# Side-chain swaps in a minibinder against a bacterial Pleckstrin homology domain

The target is a bacterial Pleckstrin homology domain-containing protein from the Terrabacteria group.

Target sequence: MAYIKFKELSKYFDFKLQVKPEELPSYVEEYVEDCEEILIGYKNSKDYVVFTDKKMILFDRDTLAVYYKKIHIFPYRSISSSAINFKPGKVELLFSFDSGYQLHINFVDMNHEKKEVIKQVYKMMMKTTI

Starting binder sequence: EEEARERFLELLEENFPHYAEEFDESFSNGNSFVFVAYLDYDELDALLDLIFDEFDDDDYDFFIFFDRDNRVIVIV

Backbone model:
Amino acid sequence: MAYIKFKELSKYFDFKLQVKPEELPSYVEEYVEDCEEILIGYKNSKDYVVFTDKKMILFDRDTLAVYYKKIHIFPYRSISSSAINFKPGKVELLFSFDSGYQLHINFVDMNHEKKEVIKQVYKMMMKTTI
Amino acid sequence: EEEARERFLELLEENFPHYAEEFDESFSNGNSFVFVAYLDYDELDALLDLIFDEFDDDDYDFFIFFDRDNRVIVIV
């Protein structure tokens, strides 16, 4: 049997600053449906991740140029498997999607209360997926 | 590590006694342990809370995996 080597589809993100829905950049609303609710966001120096009741949106950019951003949209229903890992000061989320894309998100500088928020977001994601 | 395994088994015995019996039969491969079960959402919700409350400050790689078939795999 011939061994098929698949191209690895993966990306890693580190986030440390929690961003309330009202504090997110106004362009985020362009990617959210009218009946969809933004729950919470996180940022680092250049990137945002936004969690809604239906999907996760990654604003993947290394500049502040408003009109030129990579935007990844992951409906929770497209998650084929996921993992969560709680560590001191950190929470890790891992996802595999139907497309074969893999995503690794680290939340750093996390106290117990901030980890609790991520745990609740993860539970909601799994409730929608399951 | 043996300490993490014993602590996890105690959580299972107190909260999911049926799964605790199955865990004693679920064996580690090498230096970690693996727990496999099919959980409904309410059981998943409870298990996540228990693991968070017990292990969130410990430096273990306590991966809790879920897939669409409601299969939960805990790998430490």

All structures and outcomes here were predicted by computer, without experimental confirmation.

## D49S + D59E

D49S + D59E was predicted to be severely damaging relative to the starting design, which remained the template, the best design so far. In binder helix 3, D49 had formed salt bridges with target K119 and K123. Serine kept only a hydrogen bond to K123, so lost charge pairing was a plausible cause. Loop residue 59 contributed little either way.

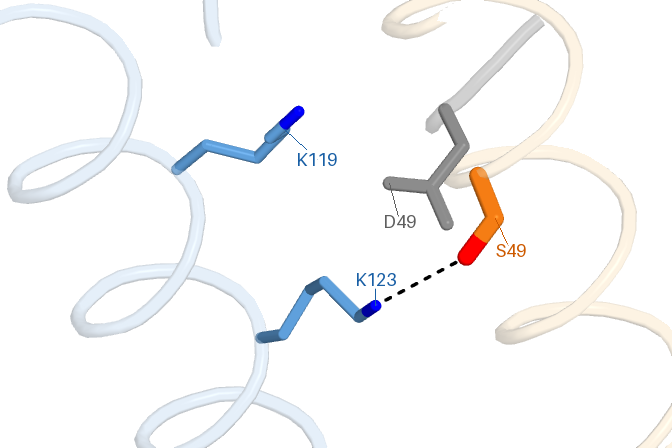
D49S beside target K119 and K123, with the old side chain gray, the new orange and target residues blue. Here and below, any dashes link polar atoms that lie close in one sampled model; some don't hold up in repeat predictions, and the text doesn't count them.

## F52K + F66Y

The prediction for F52K + F66Y was damaging. F52, in helix 3, had nestled among target F86, H112, K115, E116 and K119. Lysine added polar bonds to H112 and E116, but probably replaced the broad ring poorly. In strand 2, Y66 additionally reached target I130.

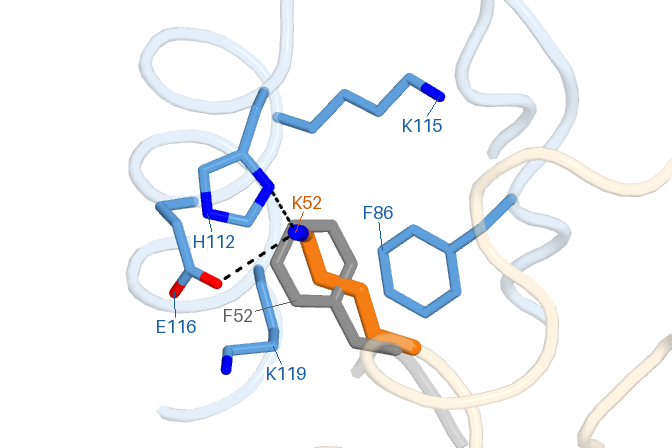
F52K with target F86, H112, K115, E116 and K119.

## D56W + N70Y

D56W + N70Y was predicted to be tolerated, leaving the template unchanged. At the end of helix 3, tryptophan traded aspartate's hydrogen bond to target H112 and salt bridge with K115 for packing against both, perhaps an even exchange. Y70, in strand 3, made no lasting contact.

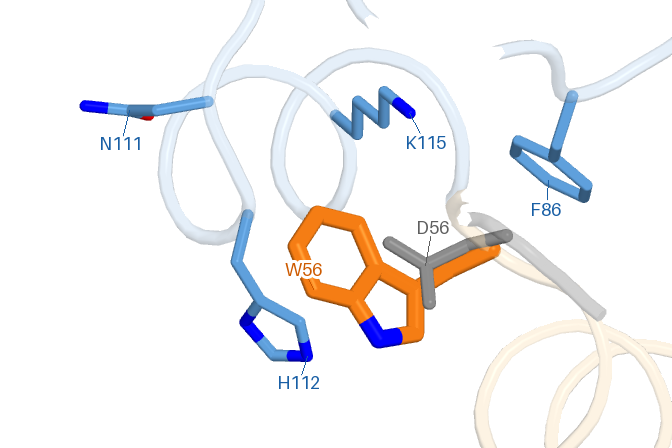
D56W with target F86, N111, H112 and K115.

## L44R + L48A + F52L

Severe damage was predicted for L44R + L48A + F52L, and the candidate could not be docked reliably. These helix 3 residues had covered target M126, Y122 and the patch around F86. Adding a charge while shrinking two side chains probably dismantled the helix's hydrophobic face.

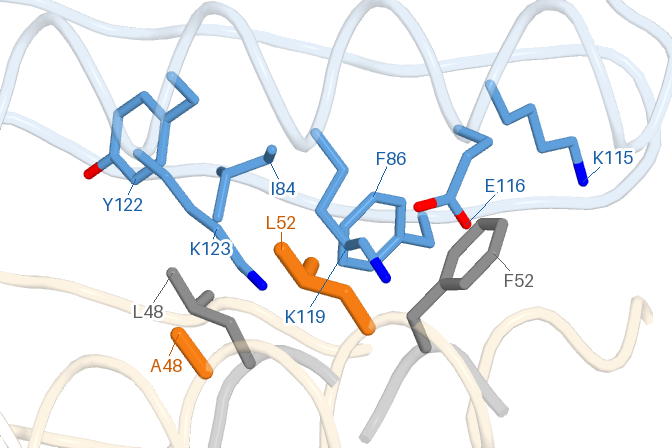
F52L and L48A, laid onto the earlier pose, near target F86, K119, Y122 and K123.

## D57E + F66A

D57E + F66A was predicted to be advantageous and became the template. The longer loop residue E57 kept the salt bridge with target K115 and also lay against F86 and K87, although binder D56 lost its own bridge. A66 gave up packing on target M126 but preserved the backbone hydrogen bond to S82. Either swap could have supplied the gain.

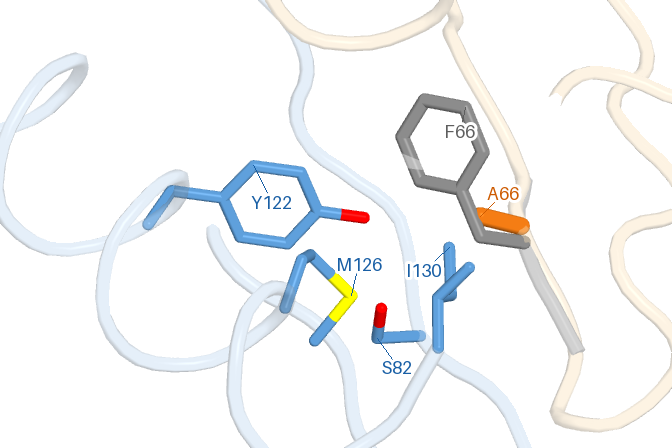
F66A with target S82, Y122, M126 and I130.

## D40L + F65K

The pair D40L + F65K came out as damaging in the prediction. Loop residue L40 found no stable partner, while position 65 in strand 2 shifted from target S81 to A83. These small changes did not explain the decline.

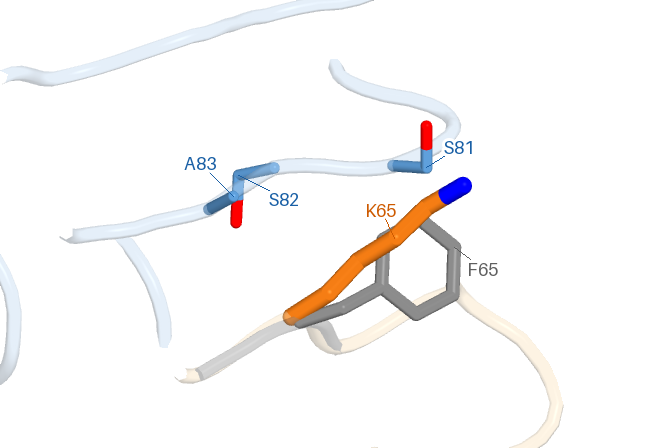
F65K with target S81, S82 and A83.

## L48M + F52D

L48M + F52D was predicted to be damaging. M48 reached further than leucine, adding target F86 and K119. D52 formed a salt bridge with K119, but abandoned the ring's packing and brought negative charge near target E116, which likely outweighed the additions.

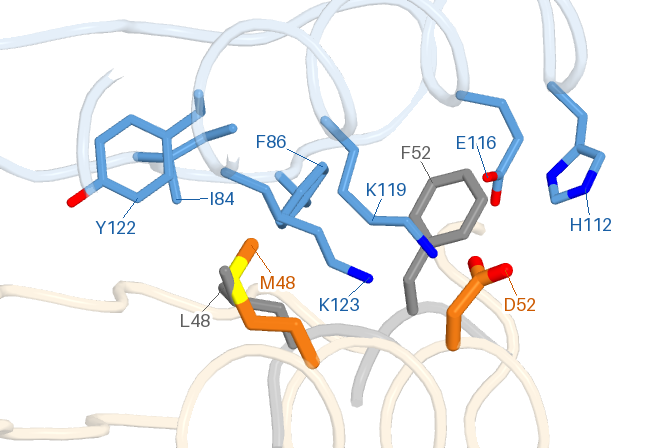
F52D and L48M with target F86, E116, K119, Y122 and K123.

## L44F + D59G + F65S

Predicted to be advantageous, L44F + D59G + F65S was carried forward as the template. Where L44 had touched only target M126, the larger ring spanned Y122, M126 and I130, plausibly filling this hydrophobic patch better. G59 grazed target P88, and S65 lay against A83. Binder D56 regained its hydrogen bond to target H112, while E57 lost its bridge to K115. No swap could be credited alone.

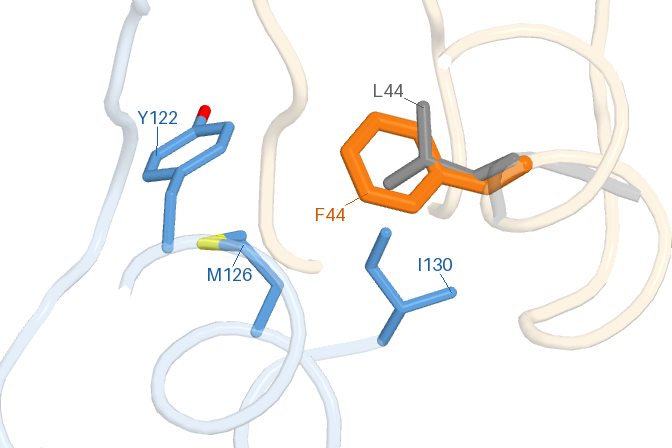
L44F with target Y122, M126 and I130.

## Y60D + A66Y

For Y60D + A66Y, the predicted effect was damaging. Loop residue Y60 had only skimmed target F86, K87 and P88, and aspartate skimmed just F86. Y66 added packing on target M126, but may have crowded the patch that binder F44 already occupied.

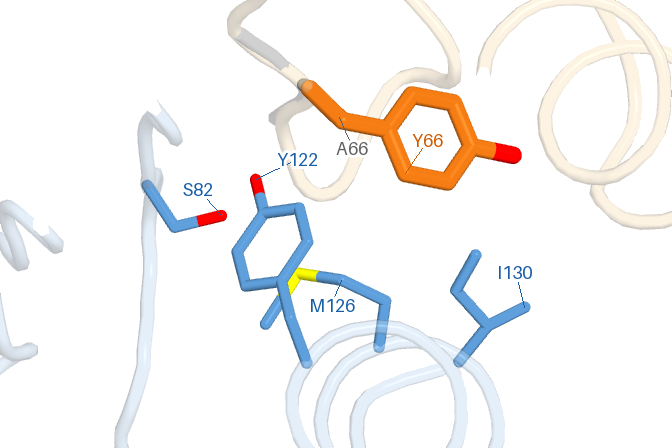
A66Y with target S82, Y122, M126 and I130.

## F44M + E57H

F44M + E57H was predicted to be damaging. Flexible methionine retained target M126 but let go of Y122 and I130, supporting the inference that a ring suited position 44. H57 rested on target H112, as glutamate had.

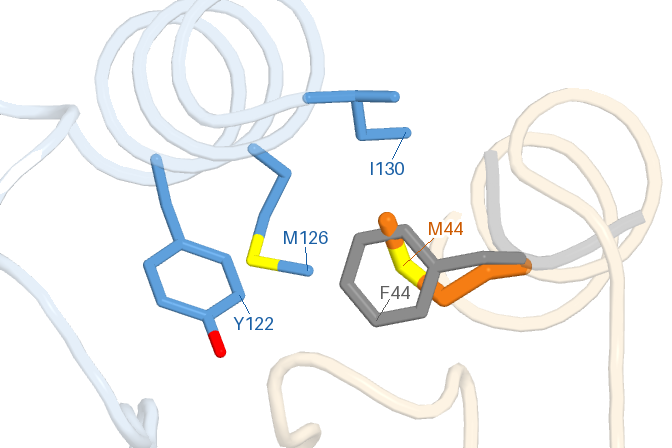
F44M with target Y122, M126 and I130.

## D56Y + E57T

The candidate D56Y + E57T was predicted to be highly damaging. Y56 merely brushed target K115, and T57 lost contact with H112. Unlike the earlier tryptophan, tyrosine offered little packing in place of aspartate's polar bonds, probably leaving this end of helix 3 unanchored.

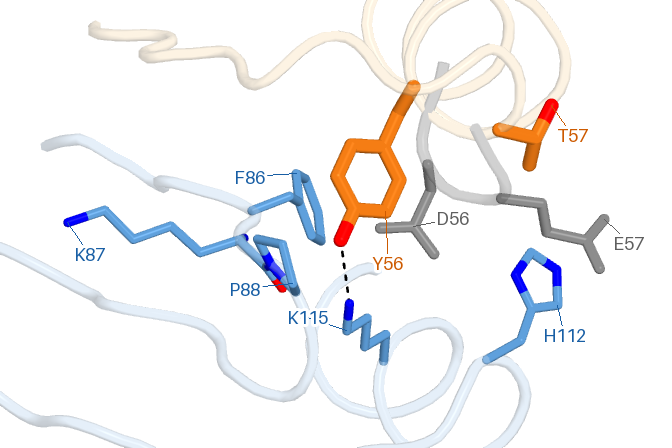
D56Y and E57T with target F86, H112 and K115.

## D45S + F63M + R68H

D45S + F63M + R68H was tolerated in the prediction, but not adopted. In helix 3, S45 replaced a salt bridge to target K123 with a hydrogen bond. In strand 2, M63 covered target A83 and N85 as before. Loop residue H68 kept backbone pairing with target S80 but lost arginine's bonds to R77, I79 and D98, suggesting that these were dispensable.

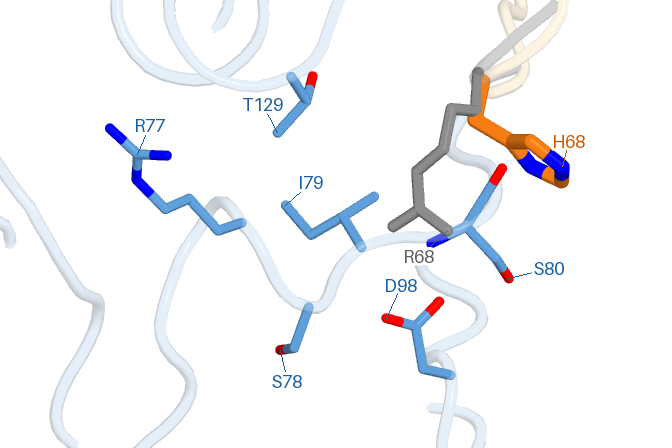
R68H with target R77, I79, S80 and D98.

## L48V + D61E

The predictions rated L48V + D61E as tolerated, and the template stayed. Valine still packed against target K119 and K123, so a smaller hydrophobic residue apparently sufficed. Loop residue E61 added a hydrogen bond to target N85 without a net benefit.

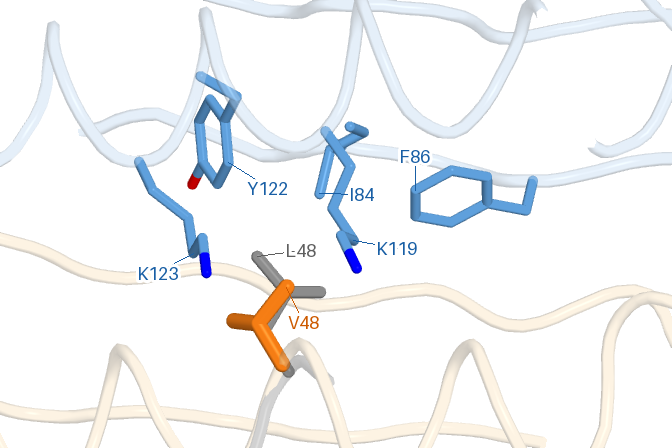
L48V with target F86, K119, Y122 and K123.

## D53W + D61R + A66L

D53W + D61R + A66L was predicted to be damaging. In helix 3, W53 removed a negative charge near target E116 but made only glancing contact. R61 placed positive charge beside target K87. L66 moved onto target M126 as binder F44 lost it, suggesting competition for space.

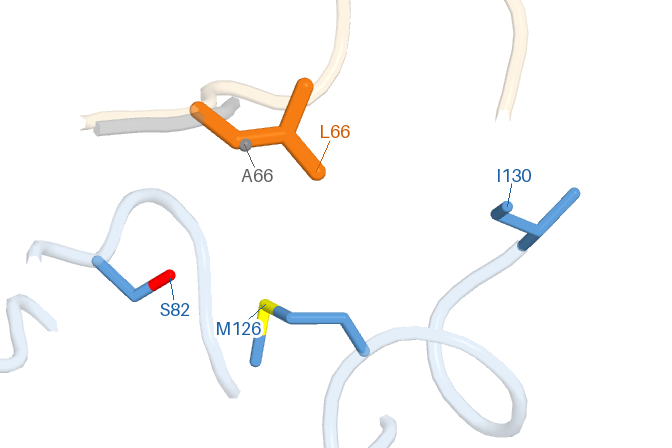
A66L with target S82, M126 and I130.

## D53W + D56S + E57L

A damaging effect was predicted for D53W + D56S + E57L. W53 settled against target H112 and E116, and L57 against F86. Short S56, however, lost its hold on target H112 and K115, and the new packing apparently failed to compensate.

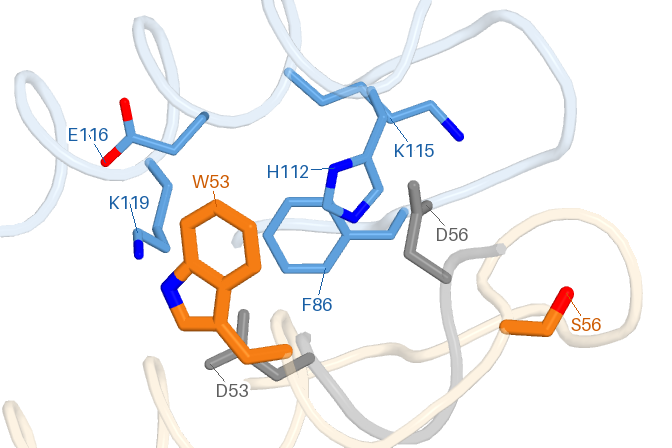
D56S and D53W with target H112, K115 and E116.

## E25N + F63E

E25N + F63E was predicted to be advantageous and became the template. Position 25, in helix 2, remained off the interface. E63 lay against target A83 and N85 like phenylalanine, while binder D61 and the F62 backbone gained hydrogen bonds to N85. A polar neighbor may have favored that network, though neither swap was tested alone.

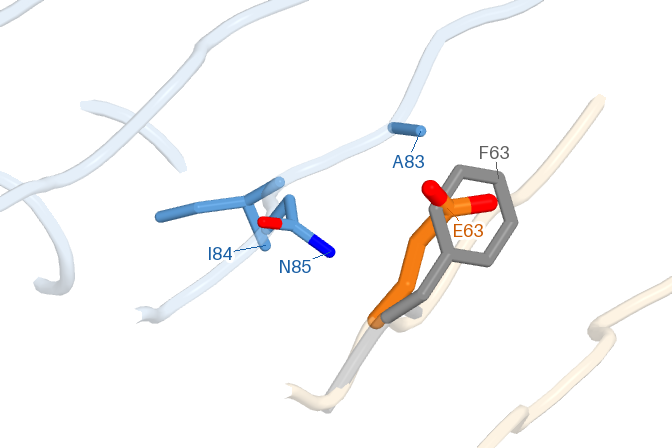
F63E with target A83, I84 and N85.

## N31G + A37L

N31G + A37L was predicted to be severely damaging. Neither loop position 31 nor position 37 in strand 1 had lasting target contact, before or after. Yet binder D61, F62 and R68 lost hydrogen bonds to target N85 or S80, although E63 gained one to N85. A disturbed binder fold was possible, but the contacts left the cause unresolved.

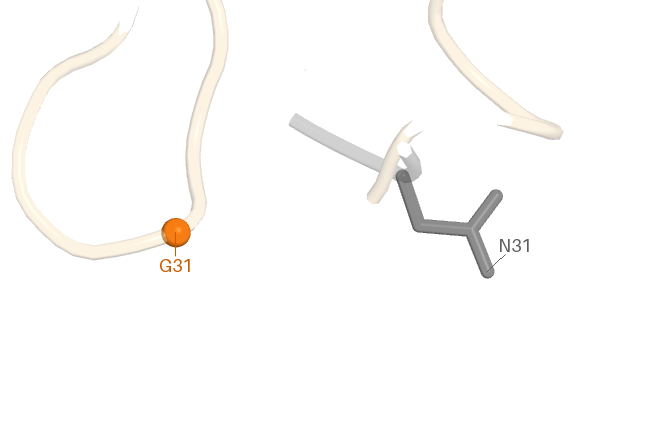
N31G, with the old binder laid onto the new pose and no target residue close enough to draw.

## The final design

The best design combined E25N + L44F + D57E + D59G + F63E + F65S + F66A. It was predicted to be far better than the start, with a confidently modelled interface.

Final binder sequence: EEEARERFLELLEENFPHYAEEFDNSFSNGNSFVFVAYLDYDEFDALLDLIFDEFDEDGYDFEISADRDNRVIVIV

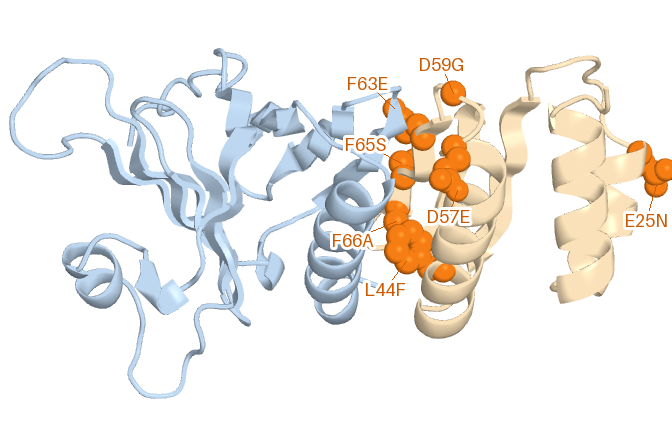
The final complex, with the target pale blue, the binder pale orange and changed side chains as orange spheres.

## What the predictions favor

Because swaps came in groups, preferences at single positions remain inferences. The predictions favored a hydrophobic face on binder helix 3: Y41 against target K123 through I130, an aromatic residue at 44 over Y122, M126 and I130, leucine or valine at 48, and phenylalanine at 52 beside target F86. Around that face, they favored D49 pairing with target K119 and K123, and D56 holding H112 and K115, where tryptophan was also tolerated.

Binder strand 2 paired through the backbones of 62, 64 and 66 with target F86, I84 and S82. Its favored side chains were polar at 63 and 65 and small at 66. Positions 45 and 68 appeared more forgiving.

The predictions argued against charge at 44 or 52, bulk at 66, removing the acid at 49, and leaving 56 without a grip on the target. Even swaps away from the interface could be costly.